Scientist: The target is a response regulator from Lactobacillales, possibly a single domain of it: MVNVLFVEDEVNKSREIREFLKETFKNIVLYEEKSFQGAINKIREVKFSFILLDMSLPLSDDGSDFETFAGIDILEELVRLEVKSKVIVITAFDILADKNTNTSVMLNDLDKEMMRDYKEIYLGAIHYNIASVSWKEQLSNKIKDIMKEINFENING

The starting minibinder is: MREAYIRVRKKKKGYRVIVLTEDDVDFYLLTESAFEAHREVLESGRSSEDIVRRIIEEAARNGNIIQ

Modelled complex:
Amino acid sequence: MVNVLFVEDEVNKSREIREFLKETFKNIVLYEEKSFQGAINKIREVKFSFILLDMSLPLSDDGSDFETFAGIDILEELVRLEVKSKVIVITAFDILADKNTNTSVMLNDLDKEMMRDYKEIYLGAIHYNIASVSWKEQLSNKIKDIMKEINFENING
Amino acid sequence: MREAYIRVRKKKKGYRVIVLTEDDVDFYLLTESAFEAHREVLESGRSSEDIVRRIIEEAARNGNIIQ
């Protein structure tokens, strides 16, 4: 069994992805969190093979204080803790805008930065669009690559 | 000496300060004046848990934590 953390606060997106994962992969134990604080606490408690991560998250389960780039803070904490969990970002936005700083970042540019800065754990970003099924194939392919790597390590050990 | 890791984000009305220690994840919204008084430590990203605690306690005593 493979432990997976899914960090997402939006109910419809979380349900769609949860149903897809359960239908497609039979050997996954799925843990779900909806805030930065919840995700960090769970990462400290459980070893995950991979993490599905939204970029913008509330700081706590109360949902009252959103951080546009909370996902980057989670990547930084994984590196600090030397946790080898693989990370896939899945977000509904191809442009992430921070109203507090009047800045915006294209997902493609952010993806390049994360590939550079977190290369040992970061596997890429998927643009989630409910009107399309392309995210399902992208997510499935990334998860299958992780599963192949896990099986190779177990057999060659 | 236990360490604290600090993440800082600029907000319209001050600075979001996220403090990660071995046991806890805490976050505060500091006034601009409280943040400026301790900018060097808070922007360094890493300090002792005791120092960060004292900074937050001072800000709280002075009414410099925004709700």

Colleague: All the structures and binding effects we discuss are computed predictions, not experimental results.

Scientist: What does the substitution K11R do in the binder's loop?

Colleague: It makes a poorer predicted binder. K11 forms a salt bridge with the target's E67 and rests against its N100, whereas the arginine version has no reliable modelled pose. The charge is unchanged, so arginine's bulkier tip may be the difficulty.

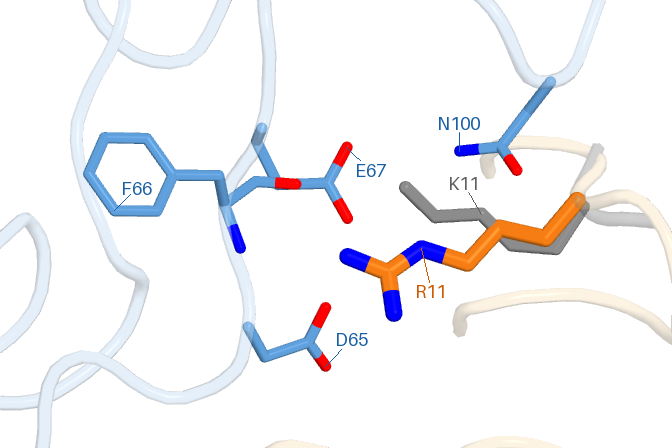
K11R overlaid on the earlier pose near target D65, F66, E67 and N100, with the old side chain gray, the new one orange and target residues blue. The close-ups each come from a single predicted structure, whose polar contacts are dashed; the description keeps to bonds found in a majority of the models.

Scientist: How about R9L/L20F/F27Y, spread over three strands?

Colleague: That candidate is a poorer predicted binder, with an uncertain placement. Originally R9 pairs with target D73, L20 lies against target F36 and E77, and F27 meets target Q37 and L59. Losing a charge or crowding either packing site could hurt, but their effects cannot be separated.

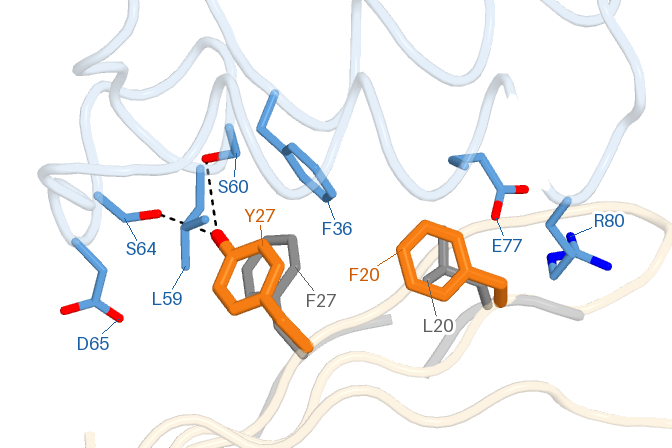
F27Y and L20F with target F36, L59, S60, E77 and R80.

Scientist: And Y5M, in the first strand?

Colleague: Predicted binding is poorer, and no dependable pose emerges. Y5 leans on the target's R80. An aromatic ring offers arginine a flat face to lie against, which flexible methionine probably cannot match.

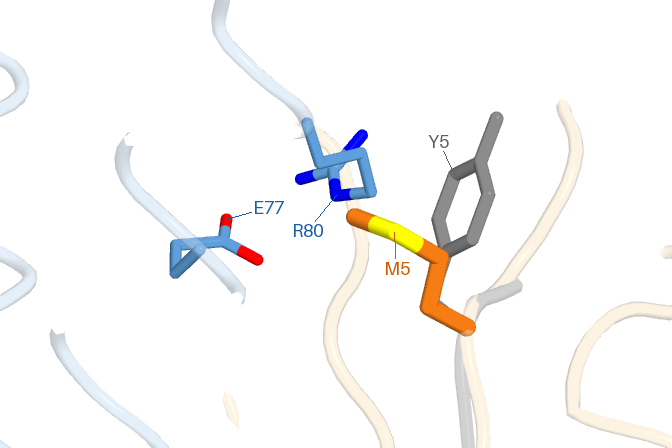
Y5M overlaid on the earlier pose, with target E77 and R80.

Scientist: What happens with V25D in the third strand?

Colleague: It gives a poorer predicted binder. V25 nestles against F36 and I40 on a target helix, and there is a backbone hydrogen bond between it and target Q37. The aspartate version has no trustworthy pose, plausibly because burying a charge on that hydrophobic patch is costly.

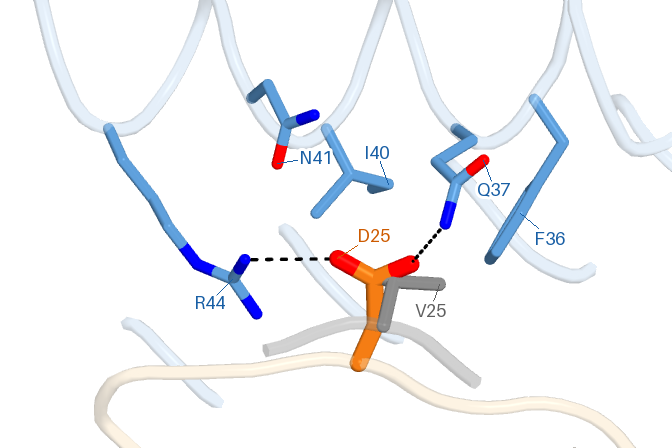
V25D with target F36, Q37 and I40.

Scientist: Where does R7K/E22P/Q67R leave us?

Colleague: With a better predicted binder, which becomes the current lead. In the first strand, R7 only grazes target D73 and E76, but K7 sits against D73 and forms a salt bridge with E76. At the binder's tail, R67 pairs with target D65, where glutamine had no lasting contact. Loop residue 22 just brushes target R44 either way.

The new charge pairs may outweigh what goes: binder K11 and K12 stop packing against target N100, and binder R16 loses its bridge to target E67. This candidate alone cannot apportion the credit.

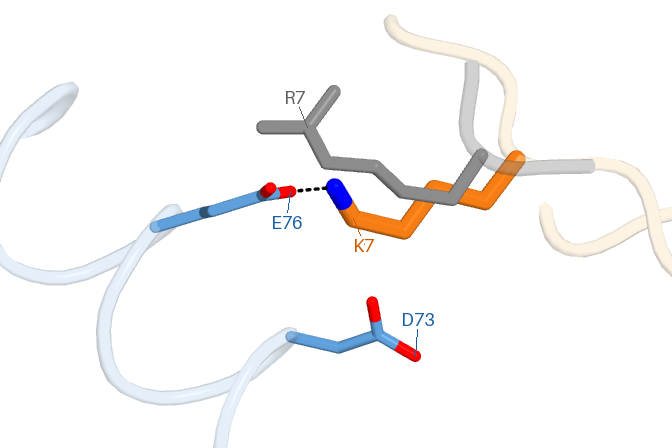
R7K with target D73 and E76.

Scientist: On that lead, what about R16D in the second strand?

Colleague: It is a far poorer predicted binder. R16 lies against target L59 and D65, forming a salt bridge with the latter. Aspartate would bring negative charge toward the target's acidic loop, and repulsion may be why no convincing pose appears.

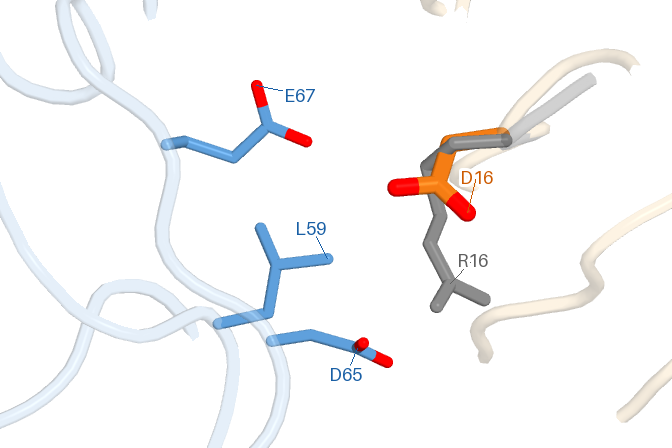
R16D with target L59, D65 and E67.

Scientist: How does K7R/T21Q/F27Q fare?

Colleague: It comes out a poorer predicted binder, with no settled pose. The substitutions alter the lysine paired with target E76, the second-strand threonine with a backbone hydrogen bond to target R44, and the ring touching target Q37, L59 and S60. Any of them could contribute.

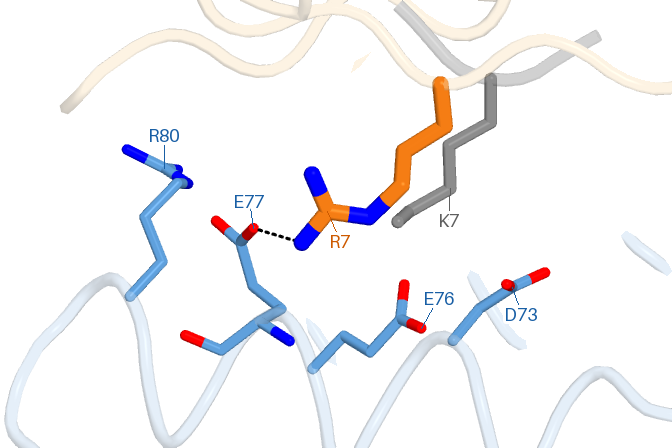
K7R with target D73, E76, E77 and R80.

Scientist: What if position 16 takes isoleucine, R16I?

Colleague: The result is a better predicted binder and our new lead. I16 still touches target D65, though it gives up the salt bridge and the contact with target L59. Meanwhile, binder R9 settles against target E67, and binder L20 against target E77.

So this position does not need a positive charge. Isoleucine suits strands and may help its neighbors seat themselves, without the repulsion expected from aspartate.

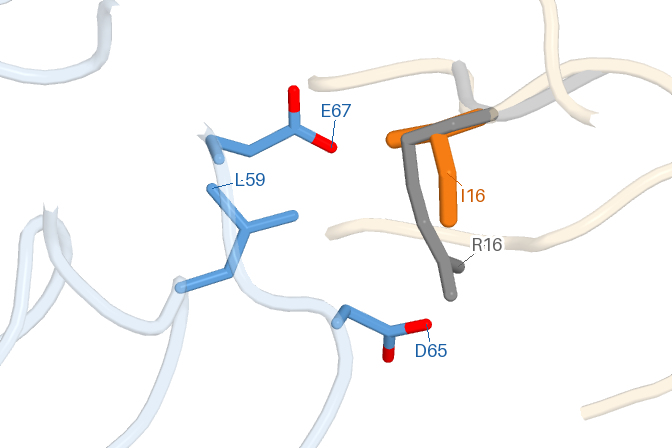
R16I with target L59, D65 and E67.

Scientist: And R67F at the tail?

Colleague: That makes a poorer predicted binder. Phenylalanine touches target D65 but cannot form arginine's salt bridge. Binder K11 picks up a bridge to D65 and binder F27 meets target Q37, while binder R9 leaves target E67. The rearrangement apparently fails to repay the loss of the tail's charge.

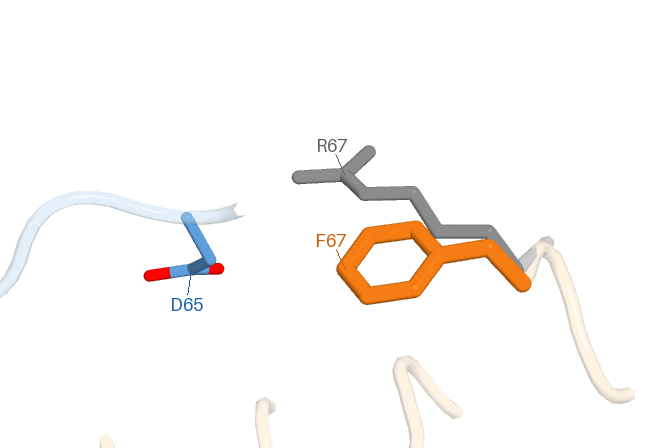
R67F with target D65.

Scientist: What comes of K7M/L20F/R67A?

Colleague: A far poorer predicted binder. M7 still touches target D73 and E76, but without the salt bridge, and A67 lets go of target D65. F20 keeps leucine's partners, target F36 and E77.

Nearby contacts shuffle too. Binder I16 moves from target D65 to L59, I18 moves from target L59 to F36, V25 loses target F36, and D23 gains a backbone hydrogen bond with target R44. Removing positive charges opposite an acidic surface is a plausible cause, though the larger ring may also matter.

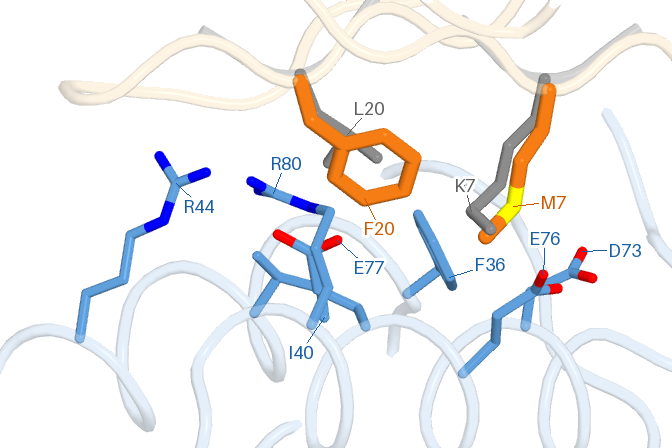
L20F and K7M with target F36, D73, E76 and E77.

Scientist: Does K10R, in the first strand, change anything?

Colleague: It is about as good a predicted binder, and the current lead stays. Either side chain only skims target N100, so there seems little to gain or lose.

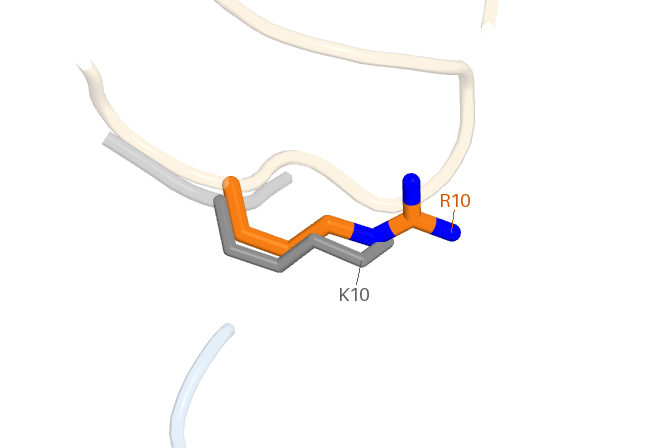
K10R, with no target residue near enough to be drawn.

Scientist: What about K7R/S48P/A60R?

Colleague: This candidate is a far poorer predicted binder. R7 touches target E76 but shifts its salt bridge to E77 and leaves D73, while binder I18 gains target F36. Positions 48, in the binder's fourth strand, and 60, in its second helix, have no sustained target contact before or after. They could still affect the fold, especially since proline tends to disrupt strands.

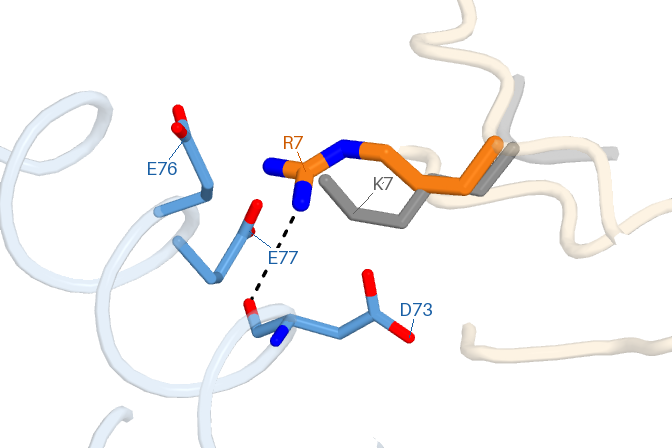
K7R with target D73, E76 and E77.

Scientist: How does Y5D turn out?

Colleague: Far poorer as a predicted binder, with no credible pose. Aspartate might seem a natural partner for target R80, but it removes the ring lying against it and adds negative charge near target E77. Since methionine also does worse, tyrosine's broad face is probably what counts.

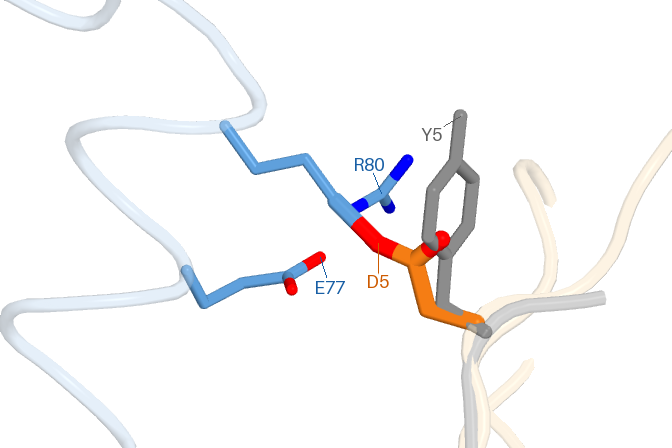
Y5D with target E77 and R80.

Scientist: And K7R by itself?

Colleague: Alone, it yields a poorer predicted binder. Lysine's contacts with target D73 and E76 give way to a bridge with E77, and arginine's charge comes close to the target's own R80, which likely repels it. This suggests lysine contributed to the gain from R7K/E22P/Q67R.

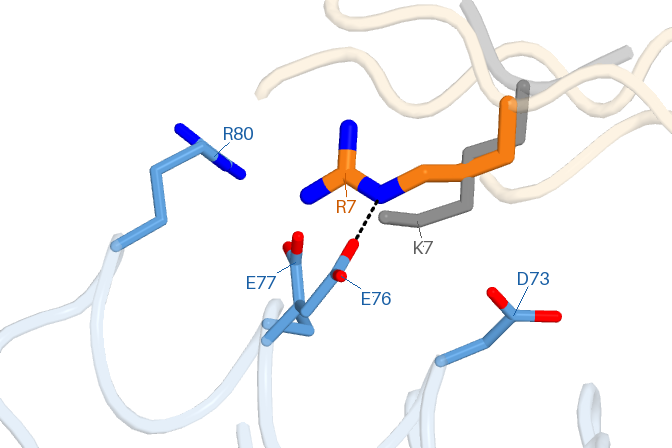
K7R with target D73, E76, E77 and R80.

Scientist: What does F27Q do on its own?

Colleague: It produces a far poorer predicted binder. F27 covers L59 and S60 in a target loop. Glutamine still touches L59 and hydrogen-bonds to S60, but binder L20 loses target E77 and binder V25 loses target F36. The ring seems to support packing across the sheet in a way the hydrogen bond cannot replace.

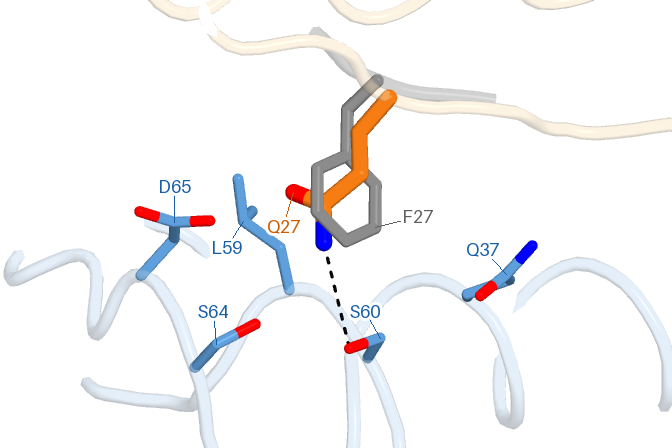
F27Q with target Q37, L59 and S60.

Scientist: How about R9K in the first strand?

Colleague: It is a better predicted binder and takes over as the current lead. Like arginine, lysine lies against target E67 and forms a salt bridge with target D73, so the contacts do not explain the gain.

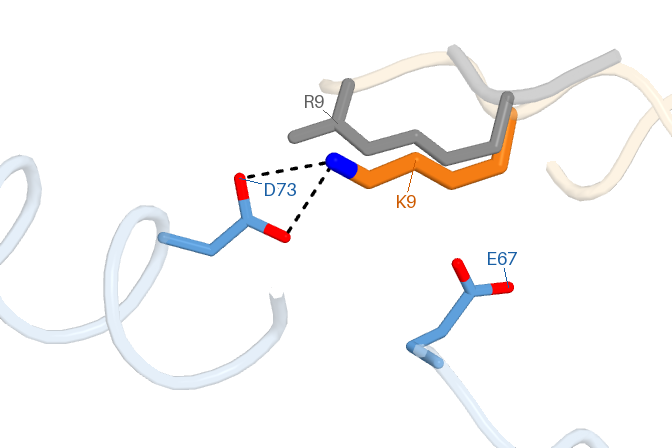
R9K with target E67 and D73.

Scientist: And K10R/L30V/E57R on top of that?

Colleague: Predicted binding is essentially unchanged, so these are not carried forward. R10 brushes target T101 as well as N100. Positions 30, in the binder's third strand, and 57, in its second helix, make no stable contact with the target either way.

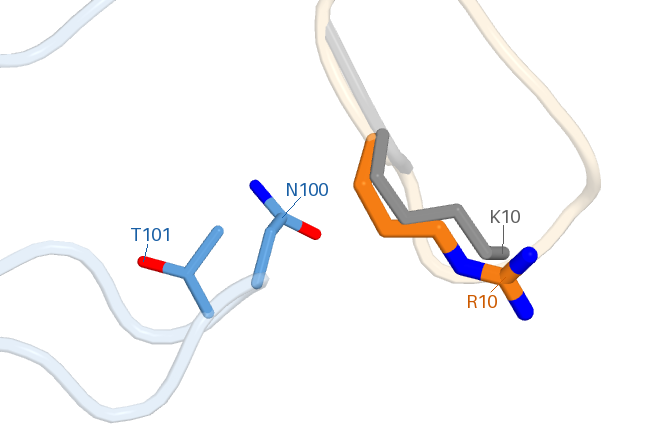
K10R with target N100 and T101.

Scientist: Which design is best overall?

Colleague: The one carrying R7K/R9K/R16I/E22P/Q67R. It is a far better predicted binder than the start, and its interface is modelled with confidence: MREAYIKVKKKKKGYIVIVLTPDDVDFYLLTESAFEAHREVLESGRSSEDIVRRIIEEAARNGNIIR

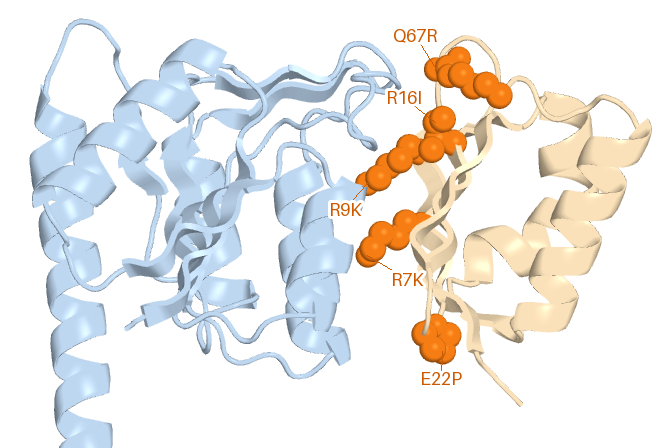
The final complex, with the target pale blue, the binder pale orange and side chains that differ from the start as orange spheres.

Scientist: So what does this target want from a binder?

Colleague: The predictions favor positive charges facing its acidic residues: binder K7 to target E76, K9 to D73, K11 to E67 and R67 to D65. Lysine does better than arginine at 7, 9 and 11, while uncharged isoleucine is preferred at 16.

They also favor hydrophobic and aromatic packing: binder Y5 against target R80, L20 against F36 and E77, V25 against F36 and I40, and F27 against L59 and S60. Binder I18 also meets target L59, though it is never varied. Backbone hydrogen bonds link binder T21 and D24 to target R44, V25 to Q37, and K12 to N100.

The predictions argue against aspartate at binder positions 5, 16 and 25, replacing the rings at 5 and 27 with flexible side chains, and removing the charge at 67.